The surface that the nanobody came to cover on its target, a BON domain-containing protein from Pirellulaceae, comprised a helical face, a neighbouring strand and adjoining loops. All structures were modelled, so every effect on binding should be read as a prediction rather than a measurement.

Target sequence: MNRNLQSIEFRVKSSLTRVGCVDLIVTDFGDGDVEIAGHVDSYNDRVLAITVTRALPGVRRITDSMRH

Starting nanobody: DVQLVESGGGLVQAGGSLRVSCAASGRTSDLAAVGWFRQAPGKEREFVAAILLSRGSTYYADSVKGRFTISRDSAKNTVYLQMNSLKPEDTAVYYCAADNVVSPHLVGPPILYEYWGQGTQVTVSS

Folding the sequences together gives this model.
Amino acid sequence: MNRNLQSIEFRVKSSLTRVGCVDLIVTDFGDGDVEIAGHVDSYNDRVLAITVTRALPGVRRITDSMRH
Amino acid sequence: DVQLVESGGGLVQAGGSLRVSCAASGRTSDLAAVGWFRQAPGKEREFVAAILLSRGSTYYADSVKGRFTISRDSAKNTVYLQMNSLKPEDTAVYYCAADNVVSPHLVGPPILYEYWGQGTQVTVSS
């Protein structure tokens, strides 16, 4: 298990936490193919989570598995 | 490094039909969704229709349901919007957009689409 603070998973989770998107689980399946799971409180928070994640270097594709 | 080119716009009488096309080229393998948006003068760009490329699921704005059909030809990397029963309020520039996000919940917001075409004018006369 890799706890690299510069990993895509860590950087995405940190950025989401900074903008108030908590309770999310971020998984990088390799090469920036990222899944975001967990709970969001609103449609706007879902949009925010996706937008922040897409802006991070190394993120190539995003699968939205978040629940409302 | 994805290019989208719309074609097929034009002038049509109310009640008529028109098909617009969106041809994608470049690095298309990571694309997950293609959407159509439209913008009339003085209005914000609004969602019209989208297709999720992996499963072919389609989504429509309420204002066009039953009249418009989005489809694709994966062999040609082309997405179509068939517009039937056209009304003057459908007059707008129609934009094709594409993105790398797989979400059935996020097909509508334009900010989520990374690639955009230049638009094609559709004018419906009364």
């Amino acid at each position: 298990m890799n706890r690299n603070l510069q990993s895509i998973e860590f950087r995405v989770k940190s950025s989401l936490t900074r903008v108030g998107c908590v309770d999310l689980i971020v998984t990088d399946f390799g090469d920036g193919d990222v899944e975001i799971a967990g709970h969001v409180d609103s449609y706007n928070d879902r949009v925010l989570a996706i937008t922040v994640t897409r802006a991070l270097p190394g993120v190539r594709r995003i699968t939205d598995s978040m629940r409302h | 490094d994805v290019q989208l080119v719309e074609s097929g716009g034009g002038l049509v009488q109310a009640g008529g039909s028109l098909r617009v096309s969106c041809a994608a080229s470049g690095r298309t393998s990571d694309l997950a969704a293609v959407g159509w948006f439209r913008q009339a003068p003085g209005k914000e760009r609004e969602f019209v229709a989208a297709i999720l490329l992996s499963r072919g699921s389609t989504y429509y704005a309420d204002s066009v349901k039953g009249r418009f059909t989005i489809s694709r030809d994966s062999a040609k990397n082309t997405v179509y919007l068939q517009m039937n029963s056209l009304k003057p309020e459908d007059t707008a520039v129609y934009y094709c957009a594409a993105d790398n996000v797989v979400s059935p919940h996020l097909v509508g917001p334009p900010i989520l689409y990374e690639y955009w075409g230049q638009g094609t004018q559709v004018t419906v006369s009364s």

On the target, Tyr43, Arg46, Val47, Ile50 and Arg54 were helical; Arg61, Ile62, Thr63 and Asp64 formed the strand; and Val59, Arg60 and Met66 lay in loops. All other residues named below belong to the binder. Numbering is sequential along each chain and follows no antibody scheme.

## Variant 1

Asn100Arg altered CDR3 of the starting design, for which no reliable binding pose had been found. The predicted outcome was a large gain in binding, and the variant became the best design so far.

Arg100 hydrogen-bonded to the backbone of target Arg54 and Val59, packed against Arg60 and paired backbone to backbone with Ile62. Its long, hydrogen-donating side chain may have helped settle the loop in this background, despite the like charge of Arg54 nearby.

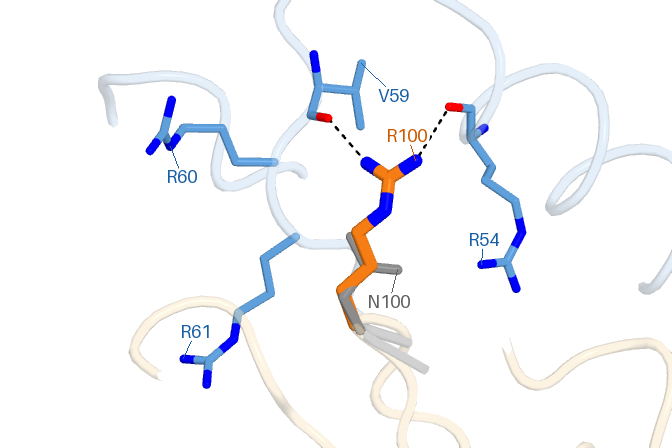
Asn100Arg with target Arg54, Val59, Arg60 and Arg61, showing the old side chain in gray, the new one in orange and target residues in blue. In every panel, a dashed line is a polar contact in that particular model; the description keeps to bonds found in a majority of the models.

## Variant 2

Ser29Asn + Val101Ile + Val102Leu + Ser103Asp changed CDR1 and CDR3. Ser29 had grazed target Arg61, Val101 had packed against Ile50 and Ile62, Val102 had paired with the backbone of Ile62 and Asp64, and Ser103 had hydrogen-bonded to Asp64.

The variant was predicted to bind far less avidly than the best design so far and had no reliable pose. Repulsion between Asp103 and target Asp64 was one possible cause.

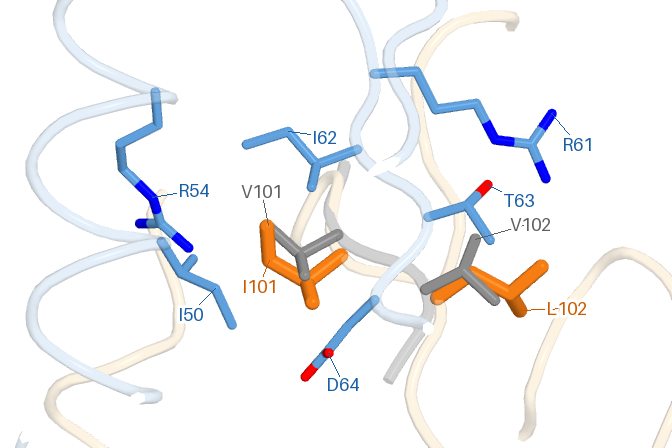
Val101Ile and Val102Leu with target Ile50, Ile62, Thr63 and Asp64.

## Variant 3

Val102Pro replaced the CDR3 residue whose backbone paired with target Ile62 and Asp64. The modelled outcome for target engagement was a large loss, with no dependable pose. Proline lacks an amide hydrogen and restricts the backbone, so it probably broke the strand pairing.

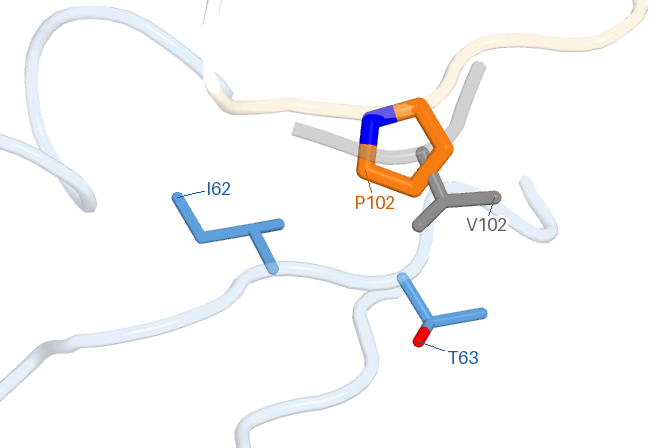
Val102Pro with target Ile62 and Thr63.

## Variant 4

Arg100Asp reversed the charge of the side chain that bonded to the backbone of target Arg54 and Val59. The prediction flagged a large affinity loss, and no clear pose emerged. Although arginines surrounded the site, a carboxylate was probably ill suited to the backbone carbonyl oxygens there.

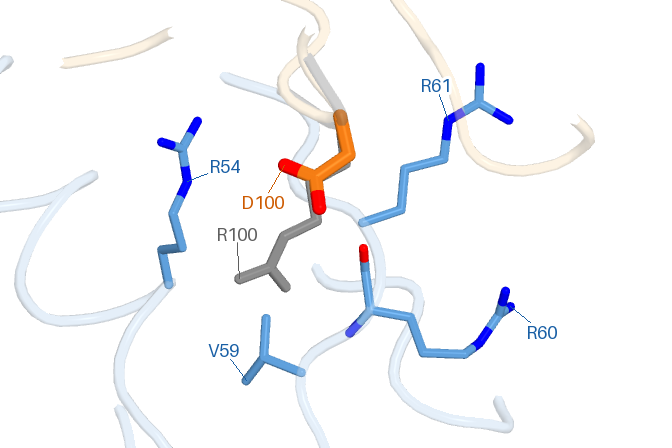
Arg100Asp with target Arg54, Val59, Arg60 and Arg61.

## Variant 5

In Ser29Phe + Asp99Asn + Val102Leu + Ser103Leu, the replaced residues had respectively brushed target Arg61, formed a salt bridge with Arg54, paired with the strand and hydrogen-bonded to Asp64.

The variant was predicted to associate far less readily and could not be placed reliably. Larger side chains may have crowded the strand, although no single mutation could be blamed.

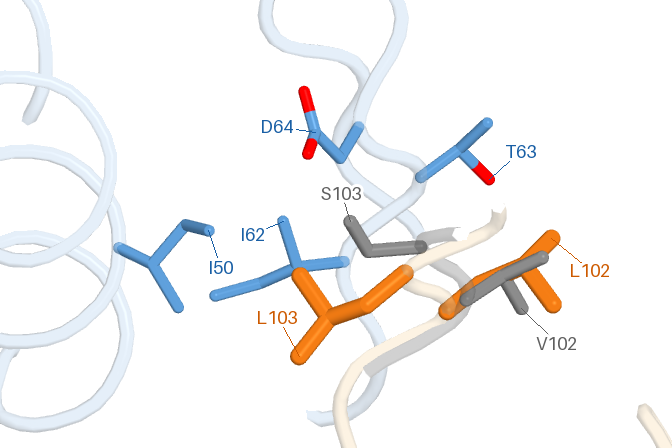
Val102Leu and Ser103Leu with target Ile50, Ile62, Thr63 and Asp64.

## Variant 6

Pro109Asn changed a CDR3 residue in marginal contact with target Tyr43. The computed outcome was a large gain in binding, and the mutation was carried forward with Arg100.

Asn109 hydrogen-bonded to Tyr43, and Val102 gained packing against target Thr63. The amide offered the tyrosine a polar partner, and removing proline may also have let the loop seat better.

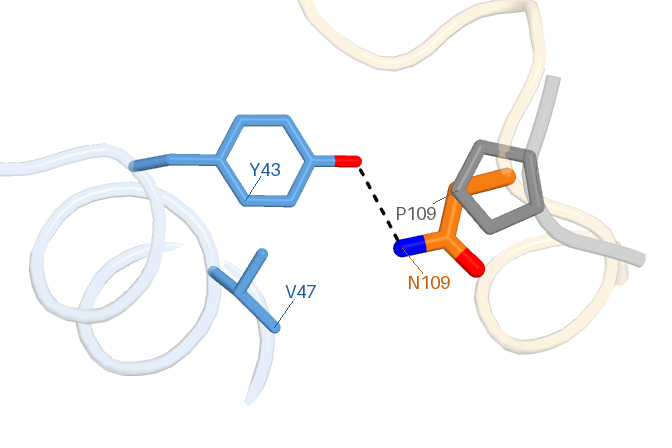
Pro109Asn with target Tyr43 and Val47.

## Variant 7

Ser29Gly + Asp30Tyr + Arg100Thr + Glu114Asp altered a light contact with target Arg61, a salt bridge with Arg60, bonds to the Arg54 and Val59 backbone, and a salt bridge with Arg54, respectively. The variant was expected to bind far less avidly than the best design so far.

Gly29 still grazed Arg61 and Asp114 kept its salt bridge, but Tyr30 only packed against Arg60, and Thr100 retained just the Ile62 pairing. The combined loss of polar contacts may have been responsible.

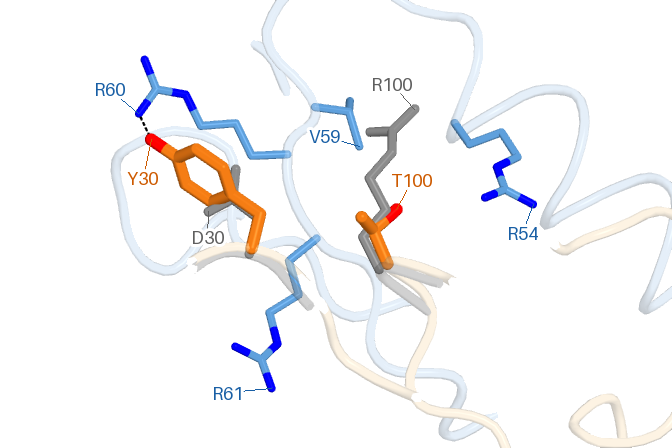
Arg100Thr and Asp30Tyr with target Arg54, Val59, Arg60 and Arg61.

## Variant 8

Ala32Leu + Asp99Ser + Pro104Glu + Ile111Leu changed CDR1 and CDR3. Ala32 had grazed target Arg61 and Asp99 had formed a salt bridge with Arg54; Pro104 and Ile111 had lacked steady contacts. The predicted outcome for engagement was an improvement, and all four mutations were kept.

Leu32 and Asp30 now packed against Arg61, and the Leu111 backbone hydrogen-bonded to Arg54, while Glu104 made no steady contact. These gains apparently outweighed the loss of the salt bridges from positions 99 and 114 to Arg54 and of Leu106 packing against target Ile50. No mutation could be credited individually.

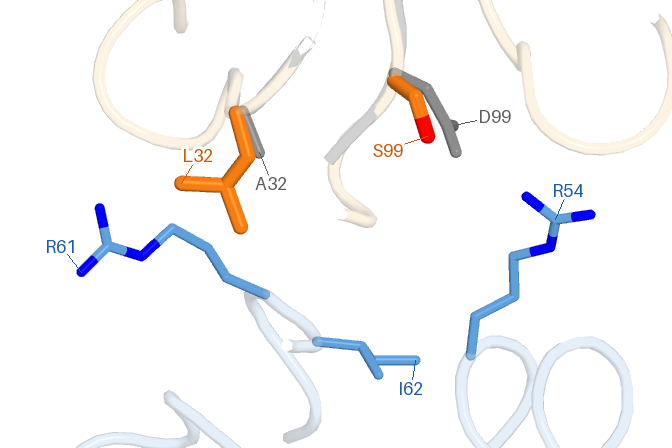
Ala32Leu and Asp99Ser with target Arg54, Arg61 and Ile62.

## Variant 9

Arg55Ser changed a CDR2 residue without steady target contact. The prediction indicated essentially unchanged affinity, and the mutation was not kept. Ser55 also made no lasting contact, consistent with a position outside the interface.

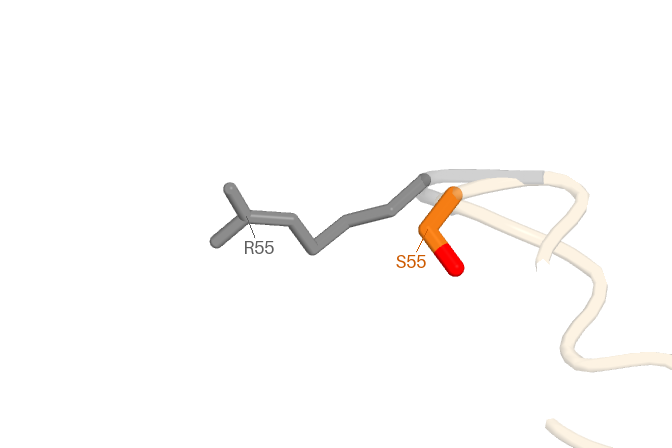
Arg55Ser, with no target residue near enough to be drawn.

## Variant 10

Asp30Ser + Arg100Leu + Leu112Tyr + Glu114Tyr altered, respectively, the salt bridge with target Arg60, bonds to the backbone of Arg54, Val59 and Arg60, a backbone hydrogen bond to Arg54, and packing against Arg54. The variant was predicted to associate far less readily.

Leu100 packed against Arg61 and Tyr114 against Arg54, but Ser30 and Tyr112 made only faint contacts. Weaker polar anchoring of the target arginines was a plausible explanation.

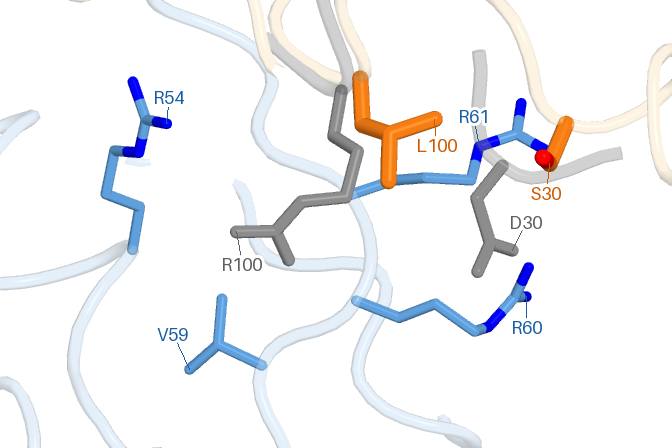
Arg100Leu and Asp30Ser with target Arg54, Val59, Arg60 and Arg61.

## Variant 11

Val101Met lengthened the side chain packed between target Ile50 and Ile62. The predicted outcome was a loss of binding.

Met101 kept Ile62 but exchanged Ile50 for Arg54. Although Leu106 regained Ile50, the hydrogen bonds from Arg100 to Val59 and from Leu112 to Arg54 disappeared. Compact valine probably fitted between helix and strand without displacing its neighbours.

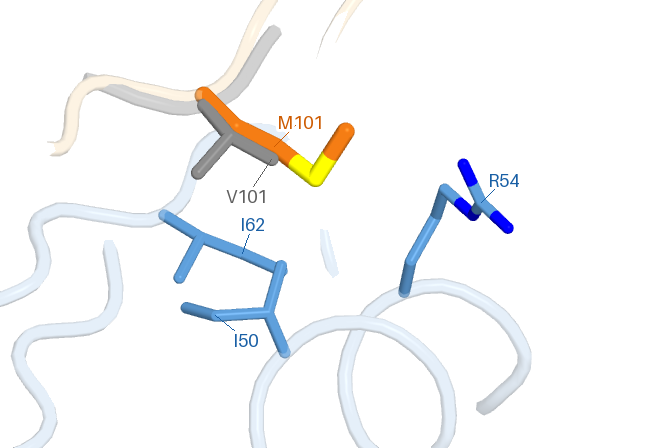
Val101Met with target Ile50, Arg54 and Ile62.

## Variant 12

Ser99Arg + Val101Thr + Leu111Val + Leu112Met changed CDR3. Ser99 had grazed target Arg54, Val101 had packed against Ile50 and Ile62, and both leucines had bonded to Arg54 through their backbones.

The variant was expected to bind far less avidly and lacked a credible pose. Positive charge near Arg54 or a hydroxyl between the target isoleucines could have contributed.

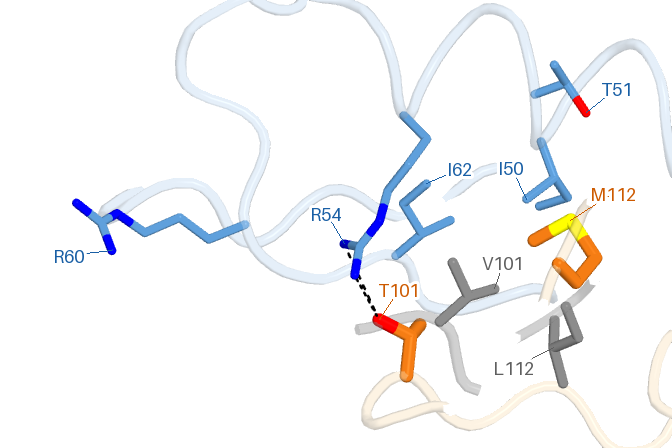
Val101Thr and Leu112Met with target Ile50, Arg54 and Ile62.

## Variant 13

Arg100Leu alone replaced the side chain bonded to the backbone of target Arg54, Val59 and Arg60. The modelled outcome for engagement was no real change, and Arg100 was retained.

Leu100 kept the Ile62 pairing and packed against Arg61. Asp30 lost packing against Arg60, but Leu106 regained Ile50 and Glu114 its salt bridge with Arg54, perhaps compensating. Arg100Leu by itself therefore did not explain variant 10.

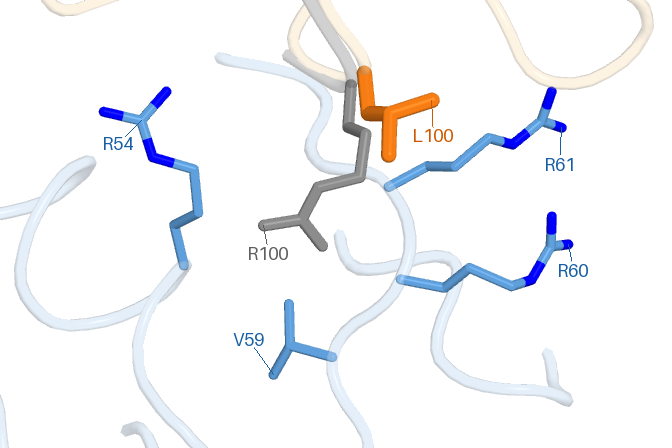
Arg100Leu with target Arg54, Val59, Arg60 and Arg61.

## Variant 14

Leu106Asp placed a charge where CDR3 packed against target Tyr43, Arg46 and Val47. The prediction flagged a large affinity loss.

Asp106 merely grazed Arg46, and His105 lost its packing there. Leu112 packing against Ile50 and a Glu114 salt bridge with Arg54 did not compensate. This helical patch apparently favoured nonpolar cover over a charge partner for Arg46.

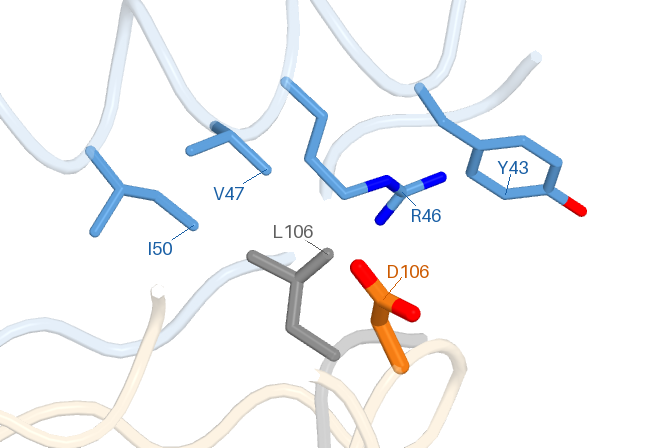
Leu106Asp with target Tyr43, Arg46, Val47 and Ile50.

## Variant 15

Arg100Asn restored the starting residue in place of the arginine bonded to the target backbone at Arg54, Val59 and Arg60. The variant was predicted to associate about as readily as the best design so far and was not adopted.

Asn100 paired with Ile62 and packed against Arg61, while Glu114 regained its Arg54 salt bridge. The contrast with variant 1 suggested that the intervening mutations had made the arginine dispensable.

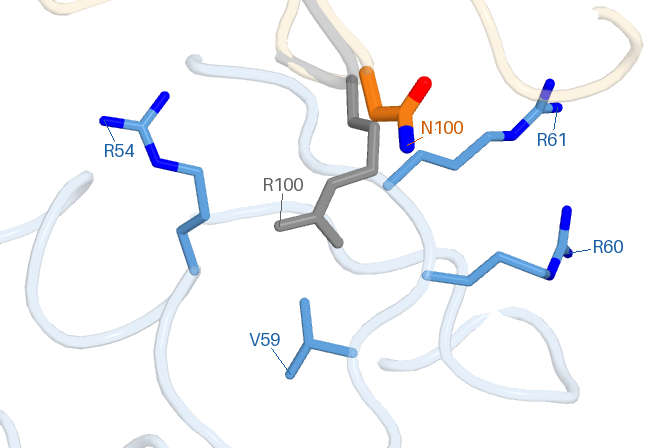
Arg100Asn with target Arg54, Val59, Arg60 and Arg61.

## Variant 16

In Asp30Val + Ser99Gln + His105Tyr + Glu114Lys, Asp30 had formed a salt bridge with target Arg60, Ser99 had grazed Arg54, His105 had hydrogen-bonded to Arg46, and Glu114 had packed against Arg54. The computed outcome was a large loss of binding.

Val30 made only faint contacts, Gln99 and Lys114 made no steady ones, and Tyr105 packed against Arg46 without the hydrogen bond. Despite added packing elsewhere, the more positive binder was probably a poorer match for this arginine-rich surface.

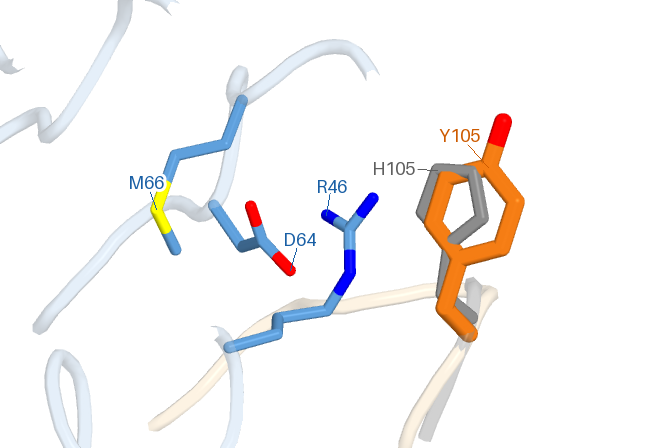
His105Tyr with target Arg46, Asp64 and Met66.

## Variant 17

Ser29Gly changed a CDR1 residue whose backbone by then hydrogen-bonded to target Arg61. The variant was expected to bind about as well as the best design so far and was not kept. Gly29 only brushed Arg61, suggesting that this peripheral bond contributed little.

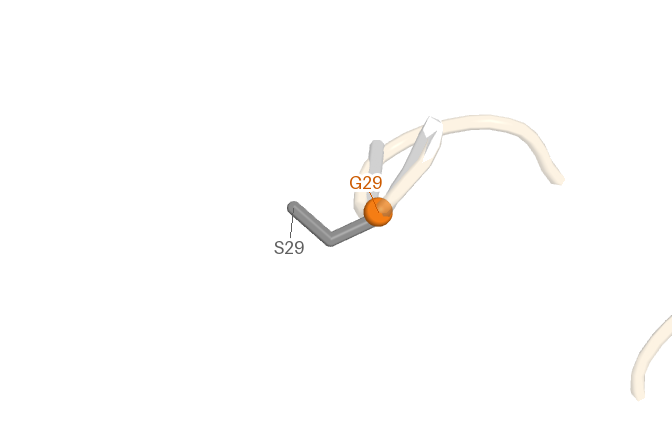
Ser29Gly, with no target residue close enough to be shown.

## Variant 18

Leu106Gly removed the side chain covering target Tyr43, Arg46 and Val47. The predicted outcome for engagement was a loss.

Gly106 only grazed Tyr43, although Leu112 gained packing against Ile50 and Glu114 a salt bridge with Arg54. The penalty was milder than with aspartate, suggesting that uncovering the patch was costly and placing a negative charge there more so.

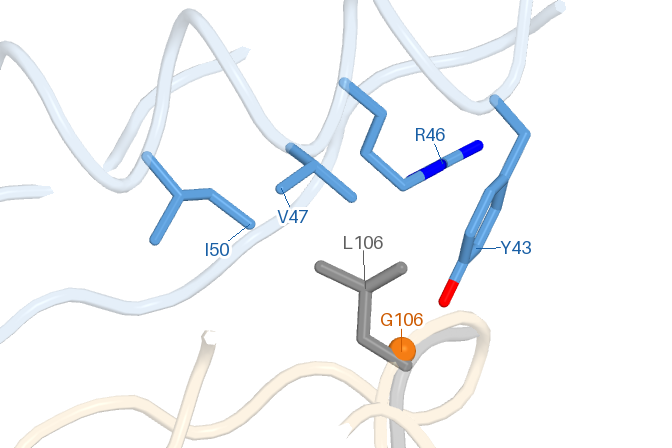
Leu106Gly with target Tyr43, Arg46, Val47 and Ile50.

## Variant 19

Asp30Ala + Arg100Tyr + Leu106Gln + Leu112Val altered, respectively, the salt bridge with target Arg60, bonds to the Arg54, Val59 and Arg60 backbone, packing against the helix, and a backbone bond to Arg54.

The prediction flagged a large affinity loss, with no trustworthy pose. Losing Leu106 probably contributed, given the single mutations there, but the other effects could not be separated.

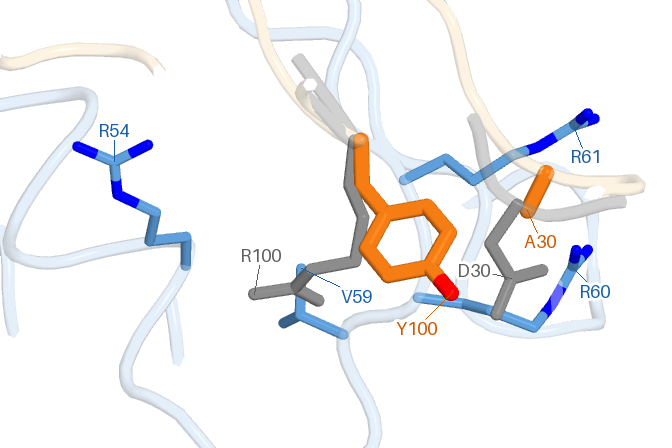
Arg100Tyr and Asp30Ala, overlaid on the earlier design's pose, with target Arg54, Val59, Arg60 and Arg61.

## The resulting design and the target's preferences

The best design overall was variant 8, carrying Ala32Leu + Asp99Ser + Asn100Arg + Pro104Glu + Pro109Asn + Ile111Leu. Its interface was modelled with confidence, and its predicted binding far exceeded that of the starting design.

Final sequence: DVQLVESGGGLVQAGGSLRVSCAASGRTSDLLAVGWFRQAPGKEREFVAAILLSRGSTYYADSVKGRFTISRDSAKNTVYLQMNSLKPEDTAVYYCAASRVVSEHLVGNPLLYEYWGQGTQVTVSS

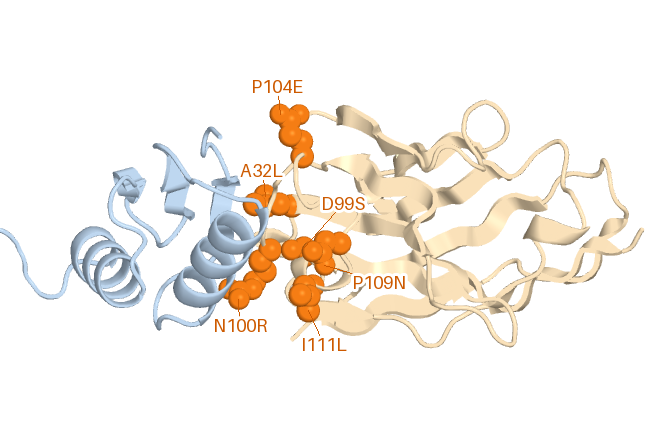
The final complex, with the target in pale blue, the binder in pale orange and side chains differing from the start as orange spheres.

The predictions favoured a CDR3 that paired with the target strand while covering the helix. Positions 100 and 102 supplied backbone bonds to Ile62 and Asp64, with compact, nonpolar Val101 against Ile50 and Ile62. On the helix, hydrophobic Leu106 covered Tyr43, Arg46 and Val47, and polar Asn109 bonded to Tyr43. Arginine at position 100 helped initially, but leucine or asparagine served about as well later.

Supporting contacts came from Ser103 with target Asp64, His105 with Arg46, Leu32 with Arg61, Asp30 with Arg60, and Leu111, Leu112 and Glu114 with Arg54, although none of these positions was tested alone. Binder positions 29 and 55 tolerated the single changes tried.

The predictions disfavoured proline at 102, methionine at 101, glycine at 106 and aspartate at 100 or 106. Despite the target's many arginines, acidic side chains appeared unsuitable where the binder met its backbone or covered its nonpolar helical patch.